Q: The target is a bacterial CpXC domain-containing protein, with this sequence: MLPGPDQVITCPHCGFLAKQRTLISGNTIGAILWSDGKLEAPMLPEFPAVVRCRGCKRFYWVDEARVKGEIEPFGYQSQHLELQRAEYTQHLTIDEYIEALDTGVGSDMQKERYLRVHFWWAVNDLVRGNANAQIPVRYIQKLRENLAKLSVLLDENDPNERIMKAEIARETGDFTRAIQLLEDVPAEFKWVADSLMELSKKKNSLVTQLRPD

The starting design is a minibinder of 94 residues: MFFFILDLAGKEVYEEMKKILGWPGLLREPKPLSESASKVKIAKLRILQKLFSKEEIKELLFKEVKPFTGASDERLREVVDRAVEIAEEVVKKN

Predicted complex (target, then binder):
Amino acid sequence: MLPGPDQVITCPHCGFLAKQRTLISGNTIGAILWSDGKLEAPMLPEFPAVVRCRGCKRFYWVDEARVKGEIEPFGYQSQHLELQRAEYTQHLTIDEYIEALDTGVGSDMQKERYLRVHFWWAVNDLVRGNANAQIPVRYIQKLRENLAKLSVLLDENDPNERIMKAEIARETGDFTRAIQLLEDVPAEFKWVADSLMELSKKKNSLVTQLRPD
Amino acid sequence: MFFFILDLAGKEVYEEMKKILGWPGLLREPKPLSESASKVKIAKLRILQKLFSKEEIKELLFKEVKPFTGASDERLREVVDRAVEIAEEVVKKN
Repeated sequence: MLPGPDQVITCPHCGFLAKQRTLISGNTIGAILWSDGKLEAPMLPEFPAVVRCRGCKRFYWVDEARVKGEIEPFGYQSQHLELQRAEYTQHLTIDEYIEALDTGVGSDMQKERYLRVHFWWAVNDLVRGNANAQIPVRYIQKLRENLAKLSVLLDENDPNERIMKAEIARETGDFTRAIQLLEDVPAEFKWVADSLMELSKKKNSLVTQLRPD
Repeated sequence: MFFFILDLAGKEVYEEMKKILGWPGLLREPKPLSESASKVKIAKLRILQKLFSKEEIKELLFKEVKPFTGASDERLREVVDRAVEIAEEVVKKN
């Protein structure tokens, strides 16, 4: 993994500084792909696209924030002390995703999809790889509402989105719908589709590690 | 290690990869490259070109992507080769 320069961004609402890590190059060593599409890749990290300002507490999209400067990784930057002291951006918490969705910061379809997918992944993180873990009761209804709205955004005619719809159906217990969506996928996706089909036929709704061979 | 080559190769290669790479969370949509981001990725590829032949770069990228597709080896090599060729043209122009 080769890190890039930190980008120092300004909150578009109040100007508060934050640092966003960047990546020049990563790899898939040690990566785990999950049935919900999340890639846990220690050497290919995903950095947050949406963040909460530490100053004014409003949410903003990193790509819409003005870049004030850059800091080289491990660089000596005495002339940029203000920039160096900015705190790093962080992924939103589960509760922050709920709040972000409620405040309408997901103003277009791509932004809404990002928020709903990352809320889904954040809730699943509580149970990944632990058959004895359960999603906390306070999140169950919010997750089901979120997944229903996410499914409406997805295009069944796109193979990737069709498989995502099938995983949503599987995780919410609609195994008949999941099986139906997984039929007749292109050969390139059959390795994923066969895994999800098997789980659906067993009525297994747990987020599961995928093993591409 | 080599995924940044896909960013340099651009949207056409991304659309070909989307047809064969099977999972939404893995495949990141290419963003328009800023001038500073382009310079860093171009410099990276220049360094790799000094360390590896073009054919070695193609093979390394192929191996990195292979676990995430059910496409035939022939189809994957076609897309990978195209990505590397386009990325190297970008490097030559800068």

Where on the target does it sit?

A: The site includes a target loop from I24 to T28, strand residues such as L33, G37 and L39, and helical residues such as N160, I163, E188 and V192. It offers both nonpolar side chains and backbone groups able to form hydrogen bonds. All the structures and binding effects here come from computation, not measurement.

Q: What do the binder mutations E29->D and F68->M do together?

A: The variant ranks worse than the start, which remains the running best. Both are loop positions: binder E29 only grazes target Q110, while binder F68 rests against target T28. Trading a flat ring for a flexible chain may cost packing, but the variant has no reliable pose to confirm this.

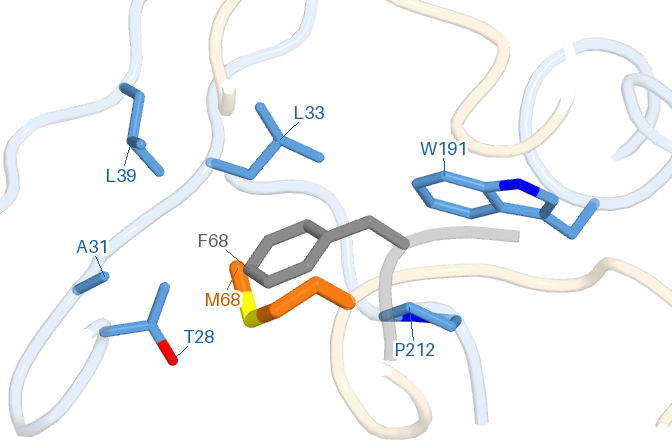
Binder F68->M, with the old side chain gray, the new one orange, and target residues including T28, L39 and W191 blue. Only one of the repeated predictions is pictured each time, with dashes for its possible hydrogen bonds; only those that persist from model to model count as bonds in the text.

Q: How about W23->F with G70->S?

A: That pair is predicted to bind worse. Binder W23, in a loop, lies against target L33, S35, G37, I163 and V192 and hydrogen-bonds to the backbone of target W34. Phenylalanine is smaller and lacks the ring NH for that bond. Binder G70, in another loop, bonds backbone to backbone with target E188. The new pose is uncertain, and either mutation could be responsible.

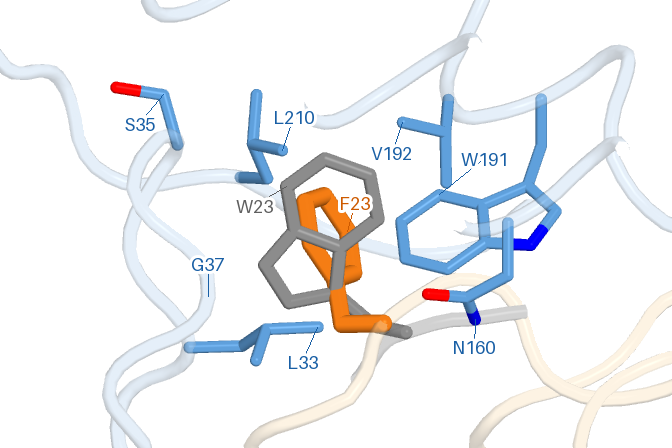
Binder W23->F among target residues including L33, G37, N160 and V192.

Q: And F2->N with G70->Y?

A: This variant ranks far worse. Binder F2, in the first helix, hardly meets target G26. Glycine at binder position 70 may allow a close backbone approach to target E188 that bulky tyrosine hinders, though that is an inference from a paired change with no dependable pose.

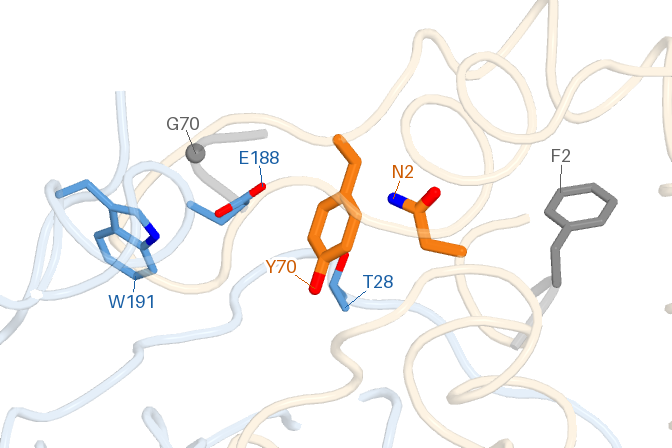
Binder G70->Y and F2->N, laid onto the earlier design's pose, with target T28, E188 and W191.

Q: What happens with W23->T and P67->V?

A: The result is inferior by the score. Threonine is too small to span the surface that binder W23 covers, whereas binder loop residue P67 only brushes target P212. Losing the ring seems the likelier cause, although the new contacts cannot be assigned.

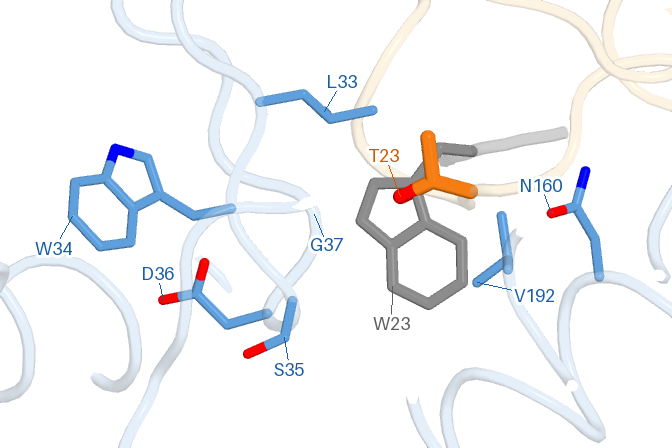
Binder W23->T near target residues including L33, W34, S35 and V192.

Q: What about K18->N plus K44->R?

A: Together they are predicted to be harmful. Binder K18, in the second helix, bonds through its backbone to target N160. Binder K44, in the third, lies against target S25 and hydrogen-bonds to it. Arginine keeps the charge but has a broader tip; without a trustworthy pose, the cause stays open.

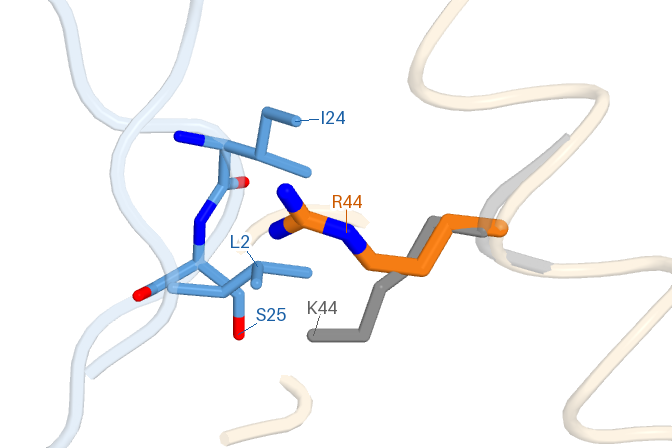
Binder K44->R, laid onto the earlier design's pose, with target L2, I24 and S25.

Q: How does E64->Q with F68->V fare?

A: It ranks worse. Binder E64, in the fourth helix, skims target G26, N27 and T28, and glutamine removes its charge. Short, branched valine may not reach target T28 as binder F68 does, but the variant's placement is unresolved.

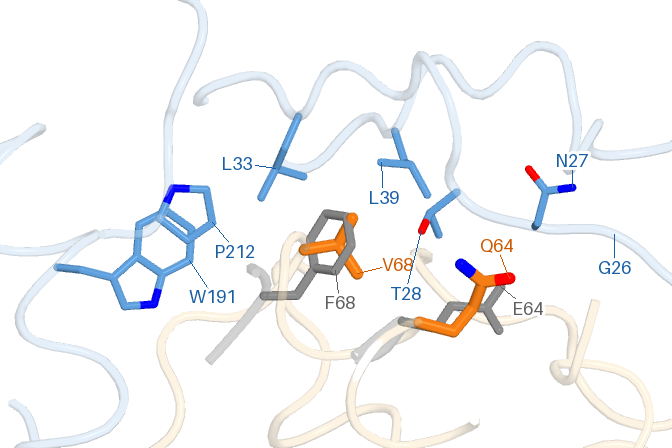
Binder F68->V and E64->Q with target residues including N27, T28 and L39.

Q: And I20->L with R28->Y?

A: Worse binding is predicted. Binder I20, in the second helix, leans on target E188. Binder loop residue R28 hydrogen-bonds to the backbone of target L44 and P45 and lies along target E46. Arginine suits such backbone oxygens and an acidic neighbour, and tyrosine may be a poor substitute, though no firm pose emerges.

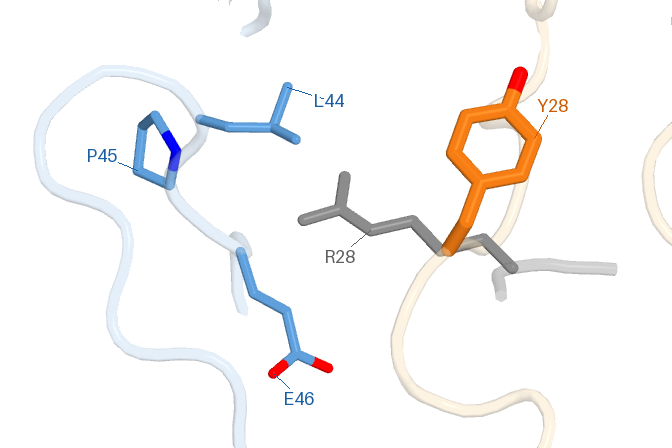
Binder R28->Y beside target L44, P45 and E46.

Q: What comes of M1->Q and K31->G?

A: They are inferior by the score. Binder M1 bonds backbone to backbone with target G26, which glutamine could also do, and binder loop residue K31 has no lasting target contact. These contacts do not explain the loss, and the new pose is unreliable.

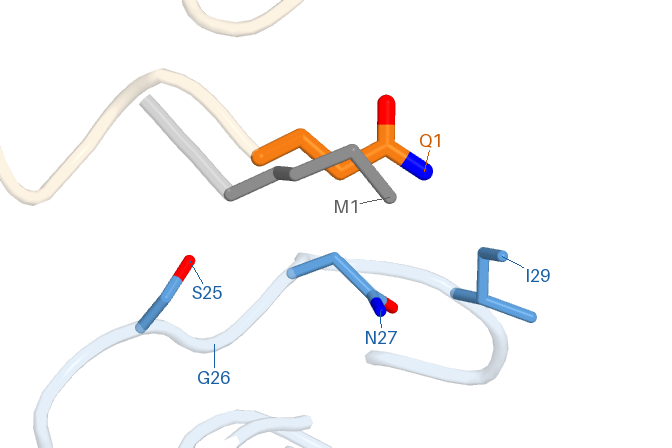
Binder M1->Q near target S25, G26, N27 and I29.

Q: How about E64->K with F68->L?

A: The variant is predicted to bind worse, so the start is still the running best. It reverses a charge beside the target loop and removes the aromatic ring from target T28. Either could matter, and the binder cannot be placed well enough to tell.

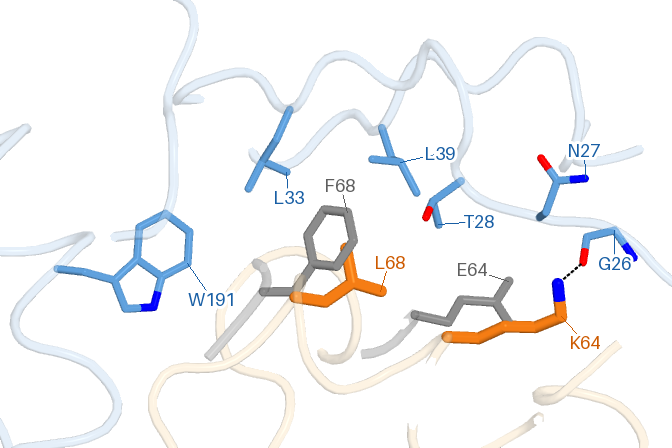
Binder F68->L and E64->K with target residues including G26, N27, T28 and L39.

Q: What do F2->S and P67->K do?

A: This variant ranks better and becomes the running best. Binder S2 grazes target G26 much as phenylalanine does. Binder K67 hydrogen-bonds to target T28, which proline's side chain cannot do, and binder E64 now bonds to T28 too. Binder W23 gains packing on target L210 but loses its backbone bond to target N160. The new polar partners for T28 plausibly explain the gain, though neither mutation is tested alone.

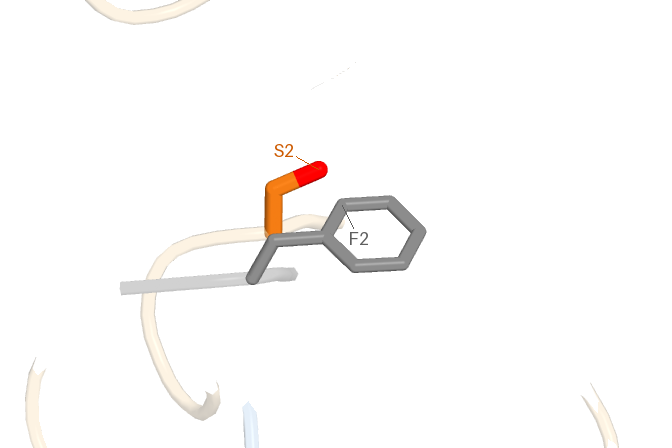
Binder F2->S, with no target residue near enough to be drawn.

Q: On that background, what about L21->M and V65->L?

A: The pair is predicted to be helpful, and both are carried forward. Binder loop position 21 only skirts target N160 and F189 with either side chain, and position 65, in the fourth helix, has no persistent target contact. Elsewhere, packing is gained between binder F4 and target S25, binder P24 and target W121, and binder E64 and target N27. The mutated residues' own contacts offer no explanation, so the effect may be indirect.

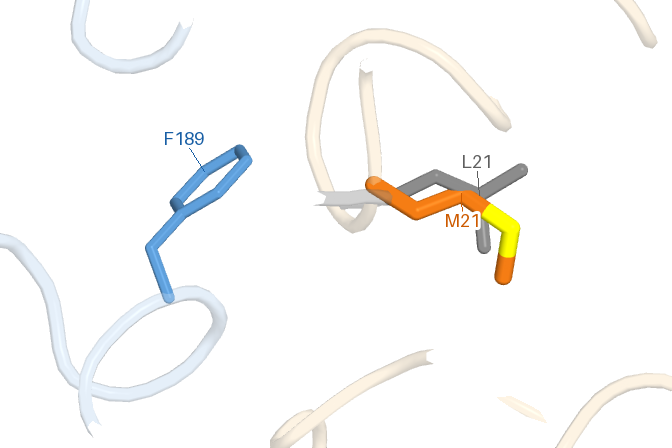
Binder L21->M beside target F189.

Q: And P24->S with A37->Q?

A: This variant is superior by the score and takes over as the running best. Binder loop residue P24 lies against target G37, W121 and M164, whereas serine there meets target L33. In the third helix, the longer binder Q37 packs against target I24, which alanine scarcely reaches. Binder W23 regains its backbone bond to target N160 and adds packing with N160 and F189, perhaps because serine lets the loop settle differently. The gain comes despite binder I20 and A71 leaving target E188 and binder K44 losing its bond to target S25.

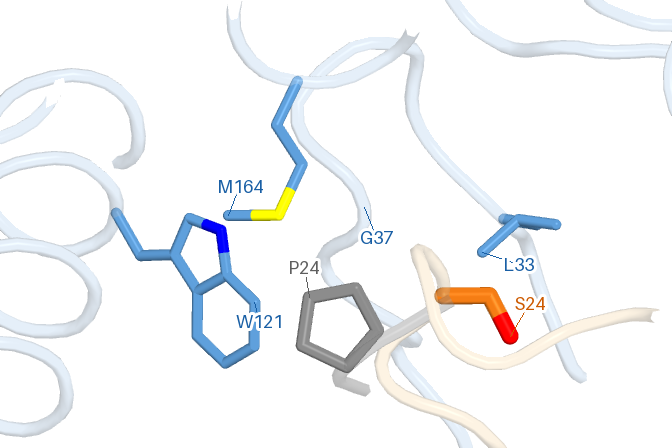
Binder P24->S with target L33, G37, W121 and M164.

Q: What happens with W23->Y and F68->L?

A: They are predicted to bind far worse and are not kept. Binder Y23 still meets target G37, I163 and V192 and adds D36 and M164, but gives up L33, N160, F189, W191 and L210. Binder F68 rests on target T28 and L39 in the running best, while leucine makes only glancing contacts. Both smaller side chains appear to fill their places less well.

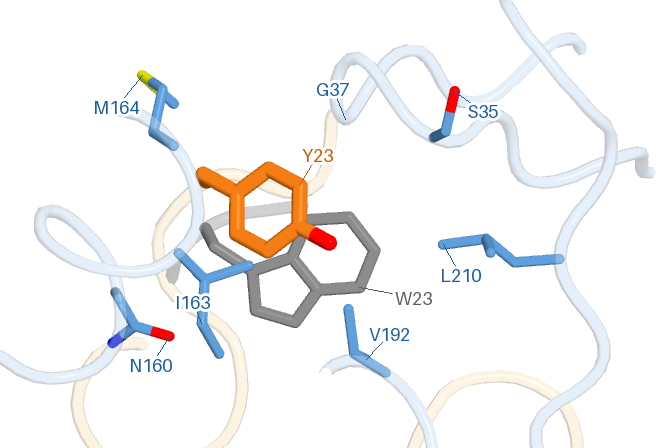
Binder W23->Y among target residues including G37, I163, M164 and V192.

Q: How does L26->G with K31->R fare?

A: It ranks far worse. Binder loop residue L26 covers target L39, and glycine loses that nonpolar contact. Binder R31 forms a new salt bridge with target D63, but the pose shifts. Binder W23 exchanges target F189 for D36 and M164, binder F4 leaves target S25, and binder K18 loses its bond to target N160. The added charge pair apparently cannot offset the disruption.

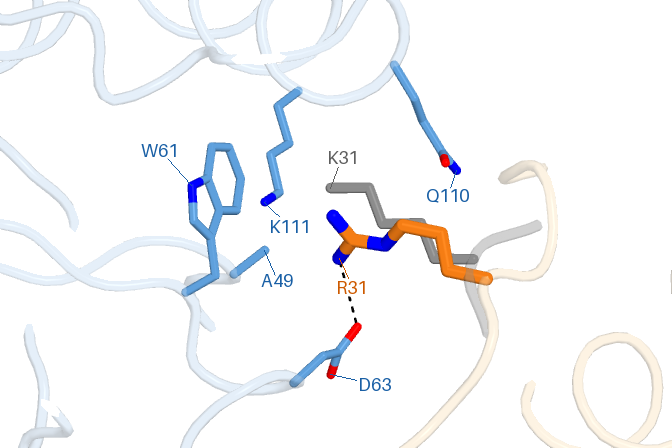
Binder K31->R, with the old binder laid onto the new pose, near target residues including W61, D63 and Q110.

Q: What about L45->M with F68->L?

A: That variant is far inferior by the score. Binder position 45, in the third helix, has no stable target contact before or after. Binder L68 again loses the packing against target T28 and L39, while binder S24 leaves target L33 and binder K67 leaves target P212. New contacts from binder M1 and A71 do not compensate. The missing ring is the likelier cause, though M45 could disturb the binder's own fold.

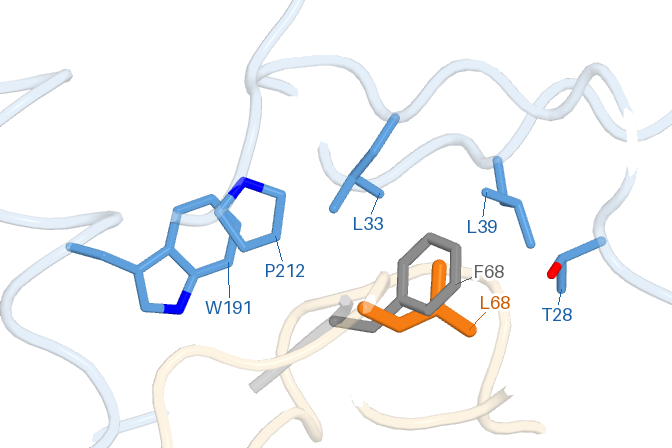
Binder F68->L with target T28, L33, L39, W191 and P212.

Q: And S38->K with K41->A?

A: The combination is predicted to be very harmful. Both sit in the binder's third helix, where position 38 holds no steady contact either way. Binder K41 hydrogen-bonds to the backbone of target L23 and I24 and lies along I24, and alanine does neither. Binder W23 also loses target F189, although binder I20 regains target E188. Lysine's placement seems to count, since a nearby positive charge does not replace it.

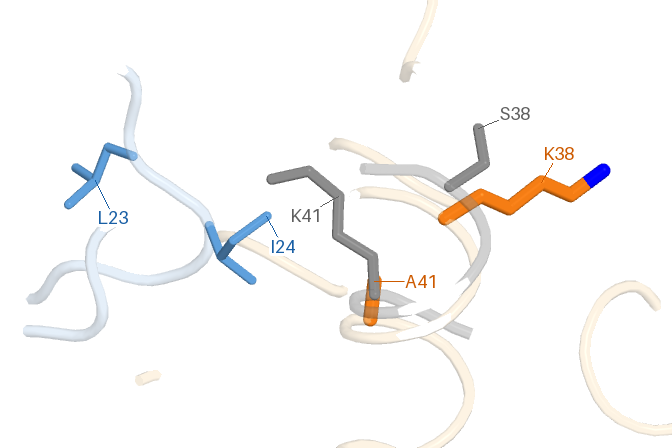
Binder K41->A and S38->K with target L23 and I24.

Q: What do G22->N and W23->M do?

A: Far worse binding is predicted. Binder G22 and W23 both bond through their backbones to target N160. Asparagine may restrict the loop's shape, and methionine, although nonpolar, lacks tryptophan's broad face. There is no credible pose in which to check either idea.

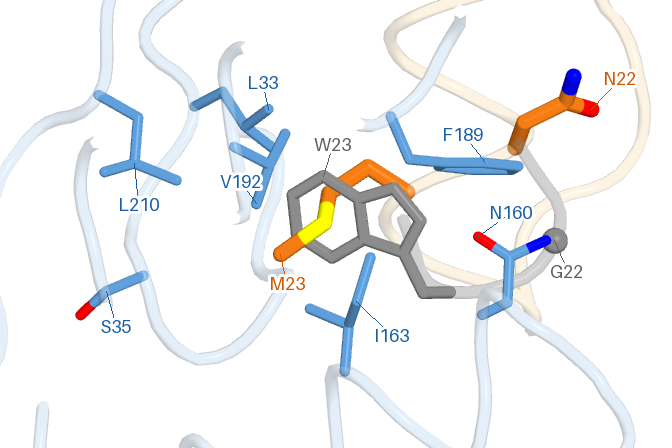
Binder W23->M and G22->N among target residues including L33, N160, I163 and F189.

Q: How about F3->Y with F4->Y?

A: The pair is predicted to be harmless, ranking about the same, and the running best stays unchanged. In the first helix, binder Y3 keeps the contact with target L44, loses packing on T28 and makes a backbone bond with target G26. Binder Y4 lies against target S25 as phenylalanine does. With the rings preserved, the added hydroxyls seem to be tolerated.

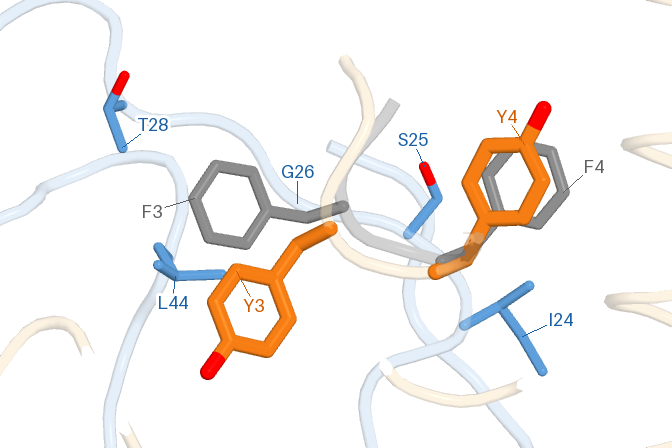
Binder F3->Y and F4->Y with target I24, S25, G26, T28 and L44.

Q: Which design is best overall?

A: The one carrying F2->S, L21->M, P24->S, A37->Q, V65->L and P67->K. It ranks far better than the start, and its interface is predicted with confidence. Its sequence is: MSFFILDLAGKEVYEEMKKIMGWSGLLREPKPLSESQSKVKIAKLRILQKLFSKEEIKELLFKELKKFTGASDERLREVVDRAVEIAEEVVKKN

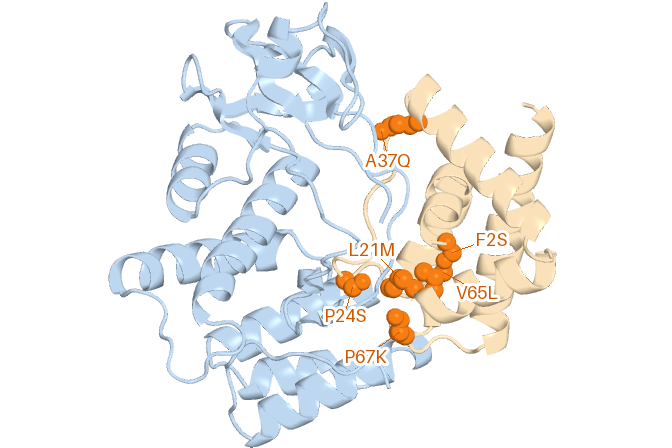
The whole final complex, with the target pale blue, the binder pale orange and side chains that differ from the start as orange spheres.

Q: So what does this target want from a binder?

A: The predictions favor tryptophan at binder position 23, spread across target L33, I163, F189, W191, V192 and L210. Around it they favor a loop whose G22 and G25 make backbone bonds to target N160 and G37, with serine at 24 and leucine at 26. Phenylalanine is preferred at binder position 68, against target T28 and L39.

Along the target's loops, the predictions favor long polar side chains: binder E64 and K67 at target T28, binder Q37 and K41 at target I24, and binder R28 at the backbone of target L44 and P45. Binder positions 3 and 4 accept phenylalanines or tyrosines.

They disfavor smaller side chains at binder positions 23, 26, 41 and 68, and replacing the glycines at 22 and 70. Because every variant pairs two mutations, these preferences are inferences, best supported at W23 and F68, where every variant with a replacement ranks worse.